Biochemist: The target is endoribonuclease YbeY from Chloroflexota, with the sequence MVTHPPSRLTLEHPPNTPSPPQEEGIMVTLQVKRNIRLLVEKSKLLQAAQLTLDMAELAQKAELGIVIGNDEFIRSLNKKYRQVDAPTDVLSFTAGEVDPDTSDLYLGDVVISLPRAQEQANTGGHLLVEELQLLVVHGSLHLLGYDHVEASEKNKMQAAQDKILGELGVRAIGKL

The starting nanobody, numbered sequentially along its chain, is EVQLVESGGGLVQAGGSLRLSCVASGITIGNFPMAWYRQPPGNERDWVATIVRSATAYADSVKGRFTVSRDNAKNTLYLQMNSLEPEDTATYYCWDYFDKIWGQGTLVTVSS

Backbone model:
């Protein structure tokens, strides 16, 4: 799930349009790939990531990106960076070596497959927006250094995930 | 029972280098966010550097001179300080963002 790509995963983006000024302490971006129709409130995904960052209480403002794509997009990334030629629901791309001349703390990107999220929401009997918030929280915790390979790390990550989802008003889903 | 213990401070001439260590006990620091702060004499603690997994950030006053890193096998956070100047004189503390604990500090004195 987590990998170490080049310093910053720079995805091709639409023509530059100035964004409204962000509130202090909010450094989360959301990119929806061109052929994706996202019918949920985007602010809820931004809120999920921001709340996860707020929990860490970092001294400087941290950045992360959320990217919503299809199975083909995430499969290509999974193949390129993890050597797995298959789609997955979420990938977290941690920042690699950072330019020493910058003070920005860029954590990385959380890349989500919308079709996988929809299928998982359907199977789990909950809303798509709840599943997307779960995947954003999960991916953001990975960017913050949480992991669930070892039992003690799994418990810490599960506790953080449950707390954040509770503050979002999302029922306890996403058992690790 | 969680403790962070800094070491490696001392007296150094301007232009010199020091490497500080912060050894954790009672926890595994892993990839969790950790930071270095410093408190100059008579002043508040100032942020110096942060590490989250492999991502790092530095205060403007230390960029290009200081490097934060960690060695998970030794459960230790490091701060490599190069090209030291008198204004770097301070007590240096490590900070564990997850458990919200400070180390006890190590004094660095840079003489001109």
């Amino acid at each position: 799930m987590v990998t170490h790509p080049p310093s910053r995963l720079t995805l091709e983006h639409p023509p530059n349009t100035p964004s409204p000024p962000q509130e202090e302490g909010i450094m989360v971006t959301l990119q929806v790939k061109r052929n994706i129709r996202l019918l949920v409130e985007k602010s809820k995904l931004l809120q999920a990531a921001q709340l996860t960052l707020d929990m860490a209480e970092l001294a400087q403002k941290a950045e992360l990106g959320i990217v919503i794509g299809n199975d083909e997009f995430i499969r290509s990334l999974n193949k390129k960076y993890r050597q797995v030629d298959a789609p997955t629901d979420v990938l977290s791309f941690t920042a690699g070596e950072v330019d020493p001349d910058t003070s920005d703390l860029y954590l990385g990107d959380v890349v989500i497959s919308l079709p996988r999220a929809q299928e998982q929401a359907n199977t789990g009997g909950h809303l798509l927006v709840e599943e997307l918030q779960l995947l954003v929280v999960h991916g953001s915790l990975h960017l913050l250094g949480y992991d669930h390979v070892e039992a003690s790390e799994k418990n810490k990550m599960q506790a953080a995930q449950d707390k954040i989802l509770g503050e979002l008003g999302v029922r306890a889903i996403g058992k690790l | 029972e969680v403790q962070l213990v800094e070491s490696g401070g001392g007296l150094v001439q301007a232009g010199g280098s020091l490497r500080l260590s912060c050894v954790a006990s009672g926890i595994t620091i892993g990839n969790f966010p950790m930071a270095w702060y410093r408190q100059p004499p008579g002043n508040e603690r100032d942020w110096v550097a942060t590490i989250v997994r492999s991502a790092t950030a530095y205060a403007d006053s230390v960029k290009g001179r200081f490097t934060v890193s960690r060695d998970n096998a030794k459960n230790t956070l490091y701060l490599q300080m190069n090209s030291l100047e008198p204004e770097d004189t301070a007590t240096y503390y490590c900070w564990d963002y997850f458990d919200k604990i400070w180390g006890q500090g190590t004094l660095v004195t840079v003489s001109s």

Structural biologist: Every structure and outcome here is a computed prediction of the interface, not a laboratory measurement.

Biochemist: What does R53T do, in the binder's CDR2?

Structural biologist: R53 lies against target T94 and G145 and hydrogen-bonds to the backbone of H142. The substitution is predicted to leave binding about the same, so the starting design remains the current lead. Threonine keeps only the T94 contact, and the contacts don't explain why that costs so little.

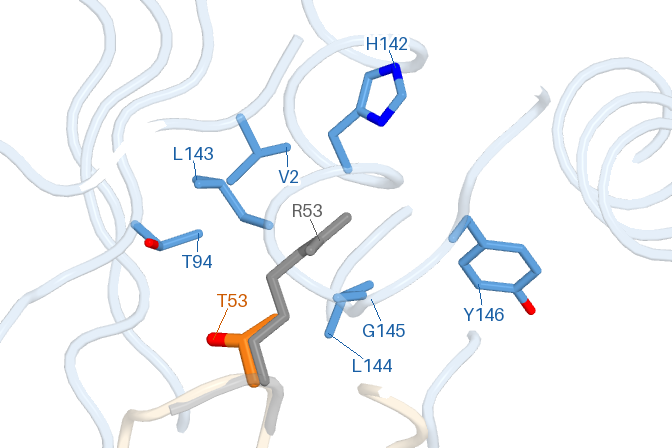
R53T near target T94, H142 and G145, with the old side chain gray, the new one orange and target residues blue. Dashes in these pictures mark polar contacts in a single prediction; only those that persist from model to model count as bonds in the text.

Biochemist: And T50N, also in CDR2?

Structural biologist: T50 touches and hydrogen-bonds to target Q60. Asparagine is predicted to boost binding, and this becomes the current lead. N50 keeps both interactions, while the surroundings shift. Binder A55 meets target G96, binder K63 bonds to the backbone of P100, and binder F32 trades Y146 for E153, though other CDR2 contacts lapse. The amide may hold Q60 in a way that seats the binder better.

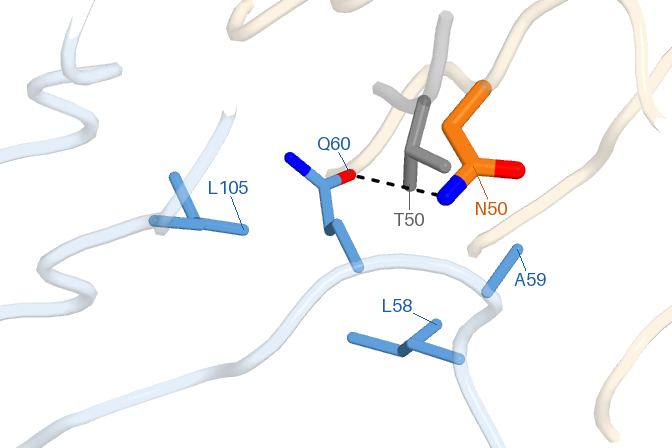
T50N beside target L58, A59, Q60 and L105.

Biochemist: What about A57L, further along that loop?

Structural biologist: A57 only grazes target Q60, V98 and S103. Leucine is predicted to diminish binding sharply. It does nestle against Q60, V98 and L105, but binder K63 loses its bond to target P100. The extra bulk probably displaces the neighbouring framework.

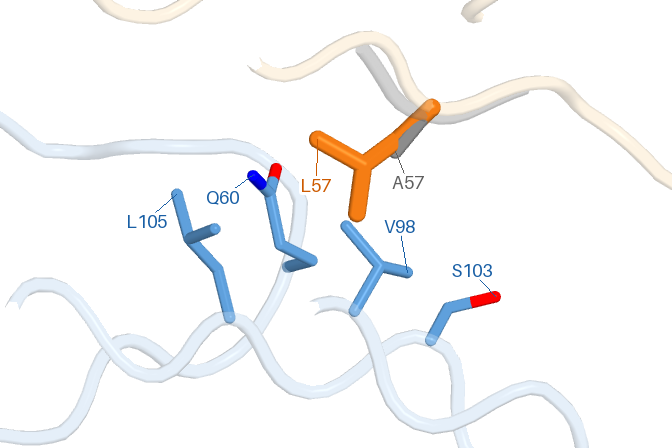
A57L among target Q60, V98, S103 and L105.

Biochemist: Suppose F32I in CDR1 comes with Y97R in CDR3.

Structural biologist: F32 touches target E153 and K156. Y97 rests on target E57 and L58 and hydrogen-bonds to the backbone of A59. Together the substitutions are predicted to diminish binding greatly, and the model finds no reliable placement for the binder. Losing the ring against L58 could matter, but the two effects can't be separated.

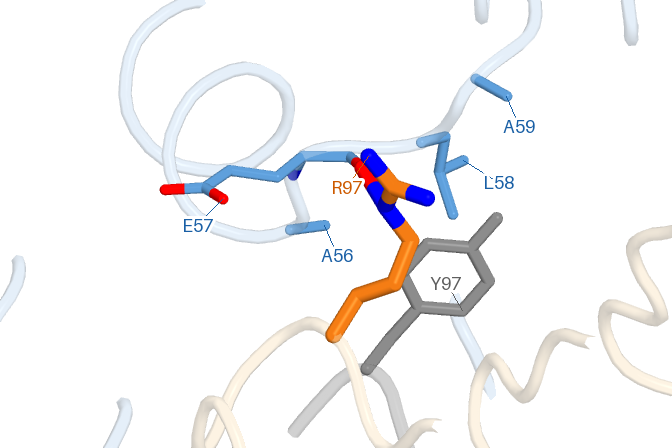
Y97R beside target E57, L58 and A59.

Biochemist: How about F32Y with S54D?

Structural biologist: Binder F32 again starts against target E153 and K156, while S54, in CDR2, has no lasting contact. A boost in binding is predicted, so both join N50 in the current lead. Y32 lies on K156, D54 also has no stable partner, and binder F98 gains target L144. That hydrophobic contact may help, though neither substitution can be credited alone.

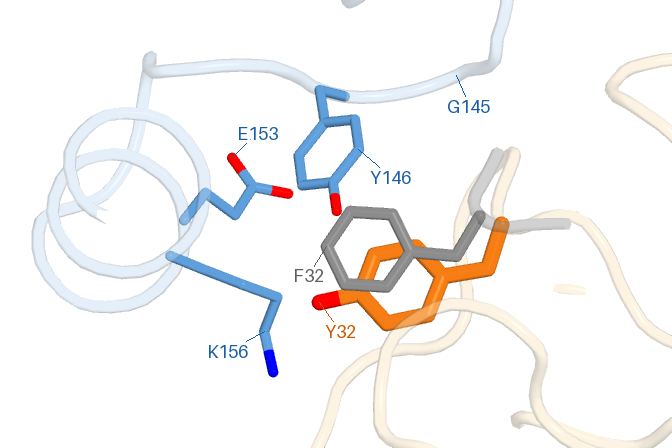
F32Y near target G145, Y146, E153 and K156.

Biochemist: What does R53T do in this background?

Structural biologist: Binder R53 still spans target T94 and G145 and bonds to the H142 backbone. This time the substitution is predicted to diminish binding severely. Threonine merely brushes T94 and the stretch from L143 to G145, and binder F98 comes away from L144 and G145. The current lead seems to depend on arginine's reach in a way the starting design does not.

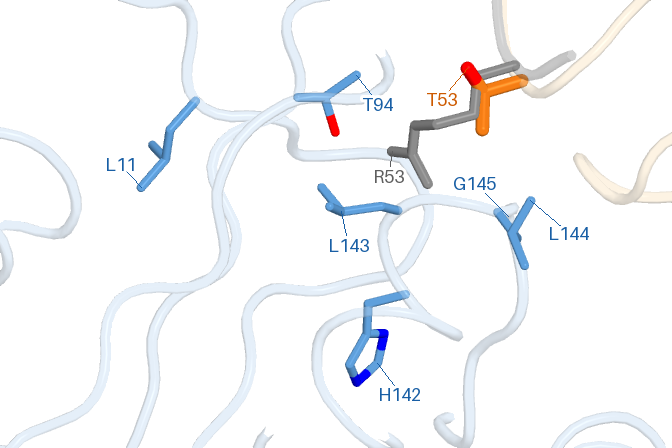
R53T near target T94 and H142 through G145.

Biochemist: And Y97D by itself?

Structural biologist: Binder Y97 has its ring on target E57 and L58 and its bond to the A59 backbone. With aspartate, the prediction is diminished binding. D97 touches only A56 and puts a negative charge close to E57, while binder F98 loses target L144. Repulsion and lost packing probably outweigh a new hydrogen bond from binder Y32 to target E153.

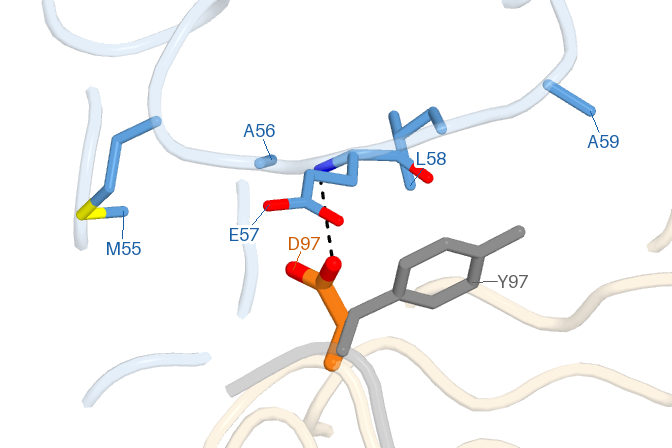
Y97D beside target A56, E57, L58 and A59.

Biochemist: What happens with I27W in CDR1?

Structural biologist: I27 makes only glancing contact with target K156. Tryptophan is predicted to diminish binding substantially. It engages K156 no better, and binder F98 loses target L144 and G145, although binder P33 and V52 pick up L144. The large ring may rearrange the loops without adding a useful contact of its own.

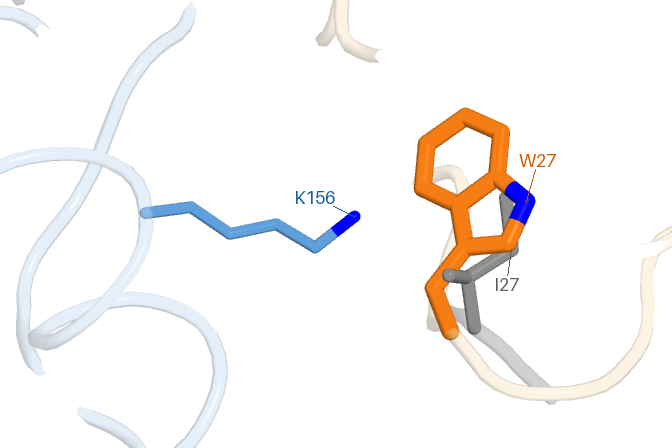
I27W near target K156.

Biochemist: And N31S, in the same loop?

Structural biologist: N31 sits against target G145. The design is predicted to diminish binding, even though serine hydrogen-bonds to the G145 backbone and binder V52 gains target L144. The contacts give no clear reason, and an added hydrogen bond evidently need not improve a design.

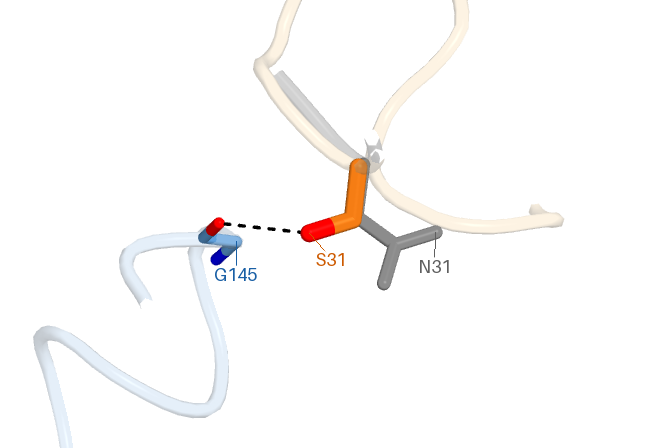
N31S beside target G145.

Biochemist: What about leucine there, N31L?

Structural biologist: This also replaces the asparagine on target G145, and it too is predicted to diminish binding. L31 keeps that contact, but binder Y32 moves onto G145 and Y146, while binder F98 leaves L144 and G145 for K156. Asparagine's combination of size and polarity may suit this backbone surface better than either replacement.

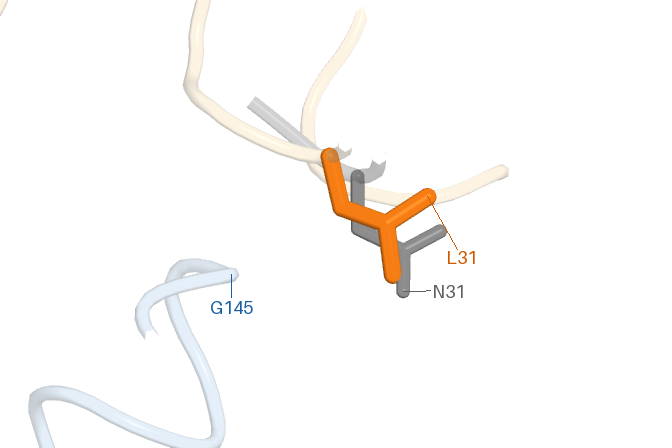
N31L beside target G145.

Biochemist: How does N50Y fare?

Structural biologist: Binder N50 touches and hydrogen-bonds to target Q60. Tyrosine is predicted to diminish binding drastically, leaving no dependable model of the complex. Threonine and asparagine both fit here, so the ring is probably too large for the space beside Q60.

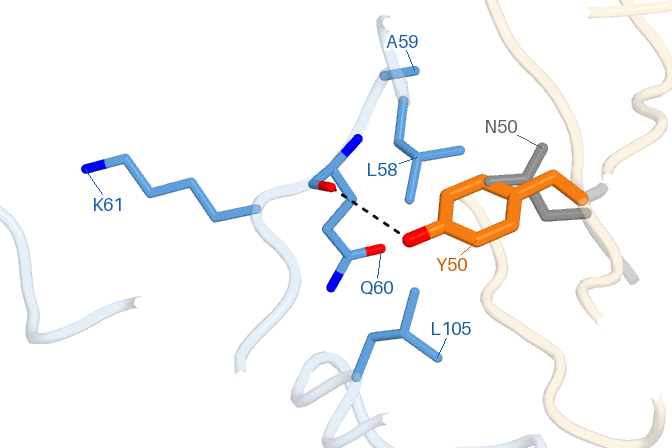
N50Y near target L58, A59, Q60 and L105.

Biochemist: Take Y32R together with Y97F.

Structural biologist: Binder Y32 leans on target K156, and binder Y97 covers E57 and L58 while bonding to the A59 backbone. The pair is predicted to diminish binding. R32 forms a salt bridge with E153 but sits near the like charge of K156. F97 keeps the packing but, lacking a hydroxyl, loses the A59 bond, and binder F98 slips off target L144. Either substitution could be responsible.

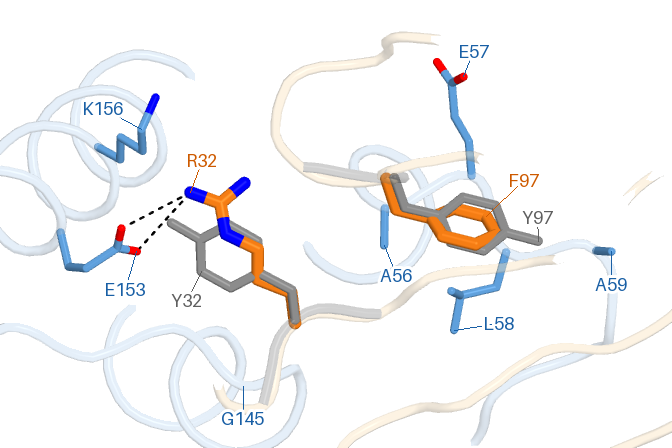
Y97F and Y32R with target E57, L58, A59, E153 and K156.

Biochemist: And Y32G with A55S?

Structural biologist: Binder Y32 contacts target K156, and A55, in CDR2, contacts target G96. Predicted binding is essentially unchanged, so the current lead stands. G32 just skims L144 and G145, while S55 stays on G96 and adds a hydrogen bond to its backbone. Either the ring at 32 contributes little, or the serine makes up for its loss.

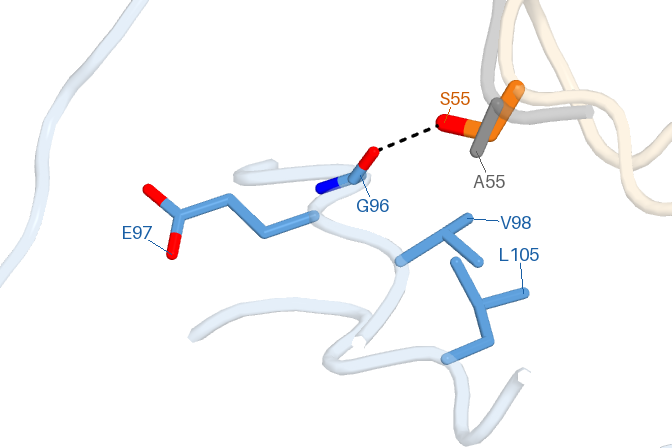
A55S near target G96, E97, V98 and L105.

Biochemist: What does R53L give?

Structural biologist: Binder R53 reaches target T94, G145 and the H142 backbone. The model predicts that leucine diminishes binding heavily. L53 retains only T94, and distant packing goes too, with binder Y32, P33 and N50 losing it at target K156, L58 and Q60 respectively. As with threonine in this background, a shorter side chain that misses the backbone bond seems to loosen the wider interface.

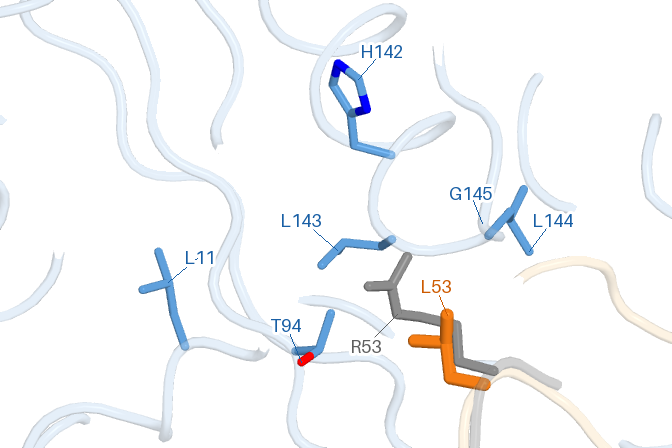
R53L near target T94, H142 and G145.

Biochemist: What about N50G with F98Y in CDR3?

Structural biologist: Binder N50 holds target Q60, and binder F98 lies across target L144, G145 and Y146. This combination is predicted to diminish binding steeply, with no trustworthy binding arrangement. Glycine has no side chain to offer Q60, and tyrosine may push a hydroxyl into a snug patch, but their shares are unknown.

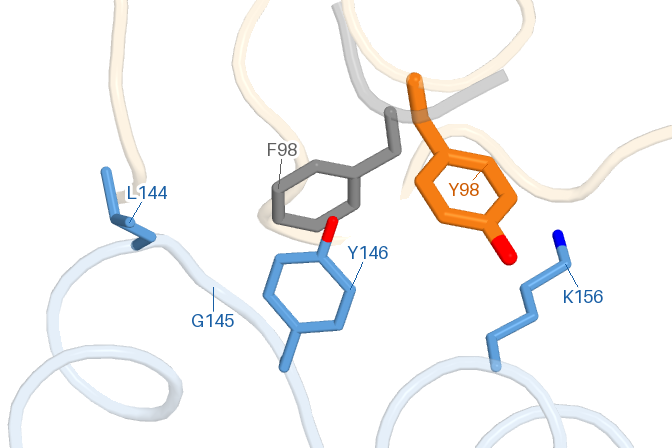
F98Y beside target L144, G145, Y146 and K156.

Biochemist: And F98R with K100V, both in CDR3?

Structural biologist: F98 covers target L144 through Y146, and K100 forms a salt bridge with target E57. Binding is predicted to be greatly diminished, and the binder's position becomes uncertain. The design puts a charge on a largely nonpolar patch and removes the salt bridge, and either might be enough.

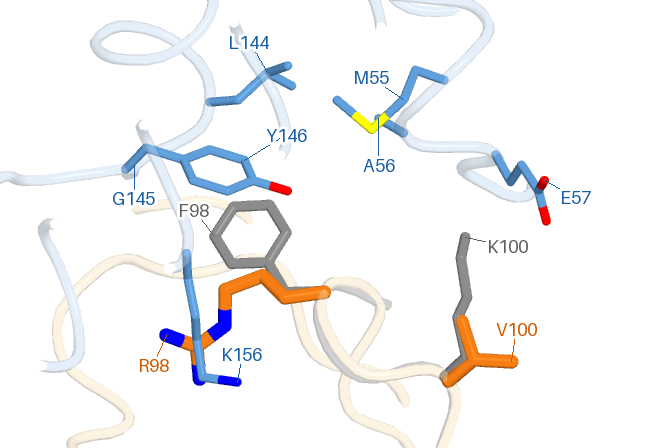
F98R and K100V with target E57, L144, G145, Y146 and K156.

Biochemist: What does Y32H do?

Structural biologist: Binder Y32 rests against target K156. Histidine is predicted to boost binding, and it enters the current lead. H32 hydrogen-bonds to target E153 instead. Its compact polar ring probably serves that acid without bringing arginine's full positive charge close to K156.

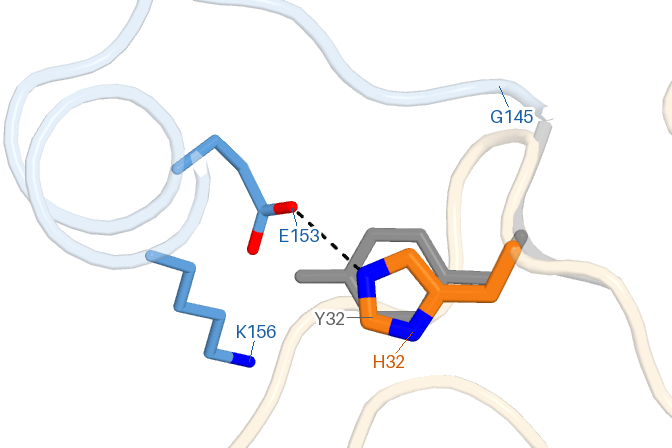
Y32H near target G145, E153 and K156.

Biochemist: Which design comes out best overall?

Structural biologist: That one, which differs from the start by F32H, T50N and S54D. Its modelled interface is confident, and together the substitutions are predicted to boost binding greatly. Its sequence is EVQLVESGGGLVQAGGSLRLSCVASGITIGNHPMAWYRQPPGNERDWVANIVRDATAYADSVKGRFTVSRDNAKNTLYLQMNSLEPEDTATYYCWDYFDKIWGQGTLVTVSS

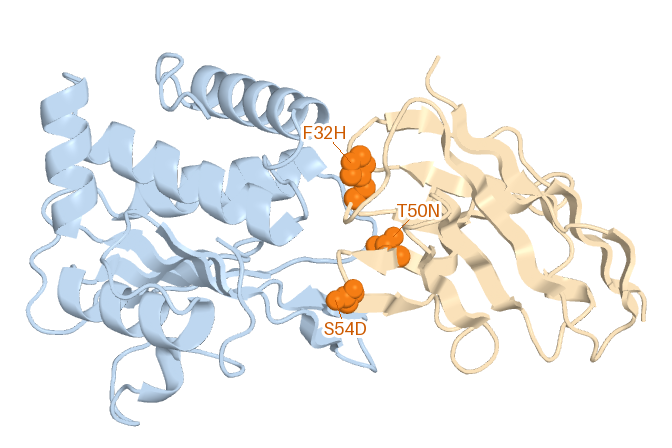
The whole final complex, with the target pale blue, the binder pale orange and side chains that differ from the start as orange spheres.

Biochemist: So what does this target want from a binder?

Structural biologist: The predictions favor holding two patches at once. Around target E57 to Q60, they favor binder Y97, with a ring for L58 and a hydroxyl for the A59 backbone, and a compact amide at 50 for Q60. Binder P33 and V52 add nonpolar packing on L58, and K100 pairs with E57.

Around target H142 to Y146, they favor binder N31 on G145 and, in the improved designs, the long R53 bonding to the backbone. Binder F98 covers L144 through Y146, although its replacements appear only in paired substitutions. Nearby, histidine at binder 32 suits target E153, and binder D99 forms a salt bridge with target K156.

They disfavor added bulk at binder 27, 50 and 57, an acid at 97 beside target E57, and serine or leucine at 31. They also warn against shortening R53, a substitution that looks harmless in one background and is costly in another.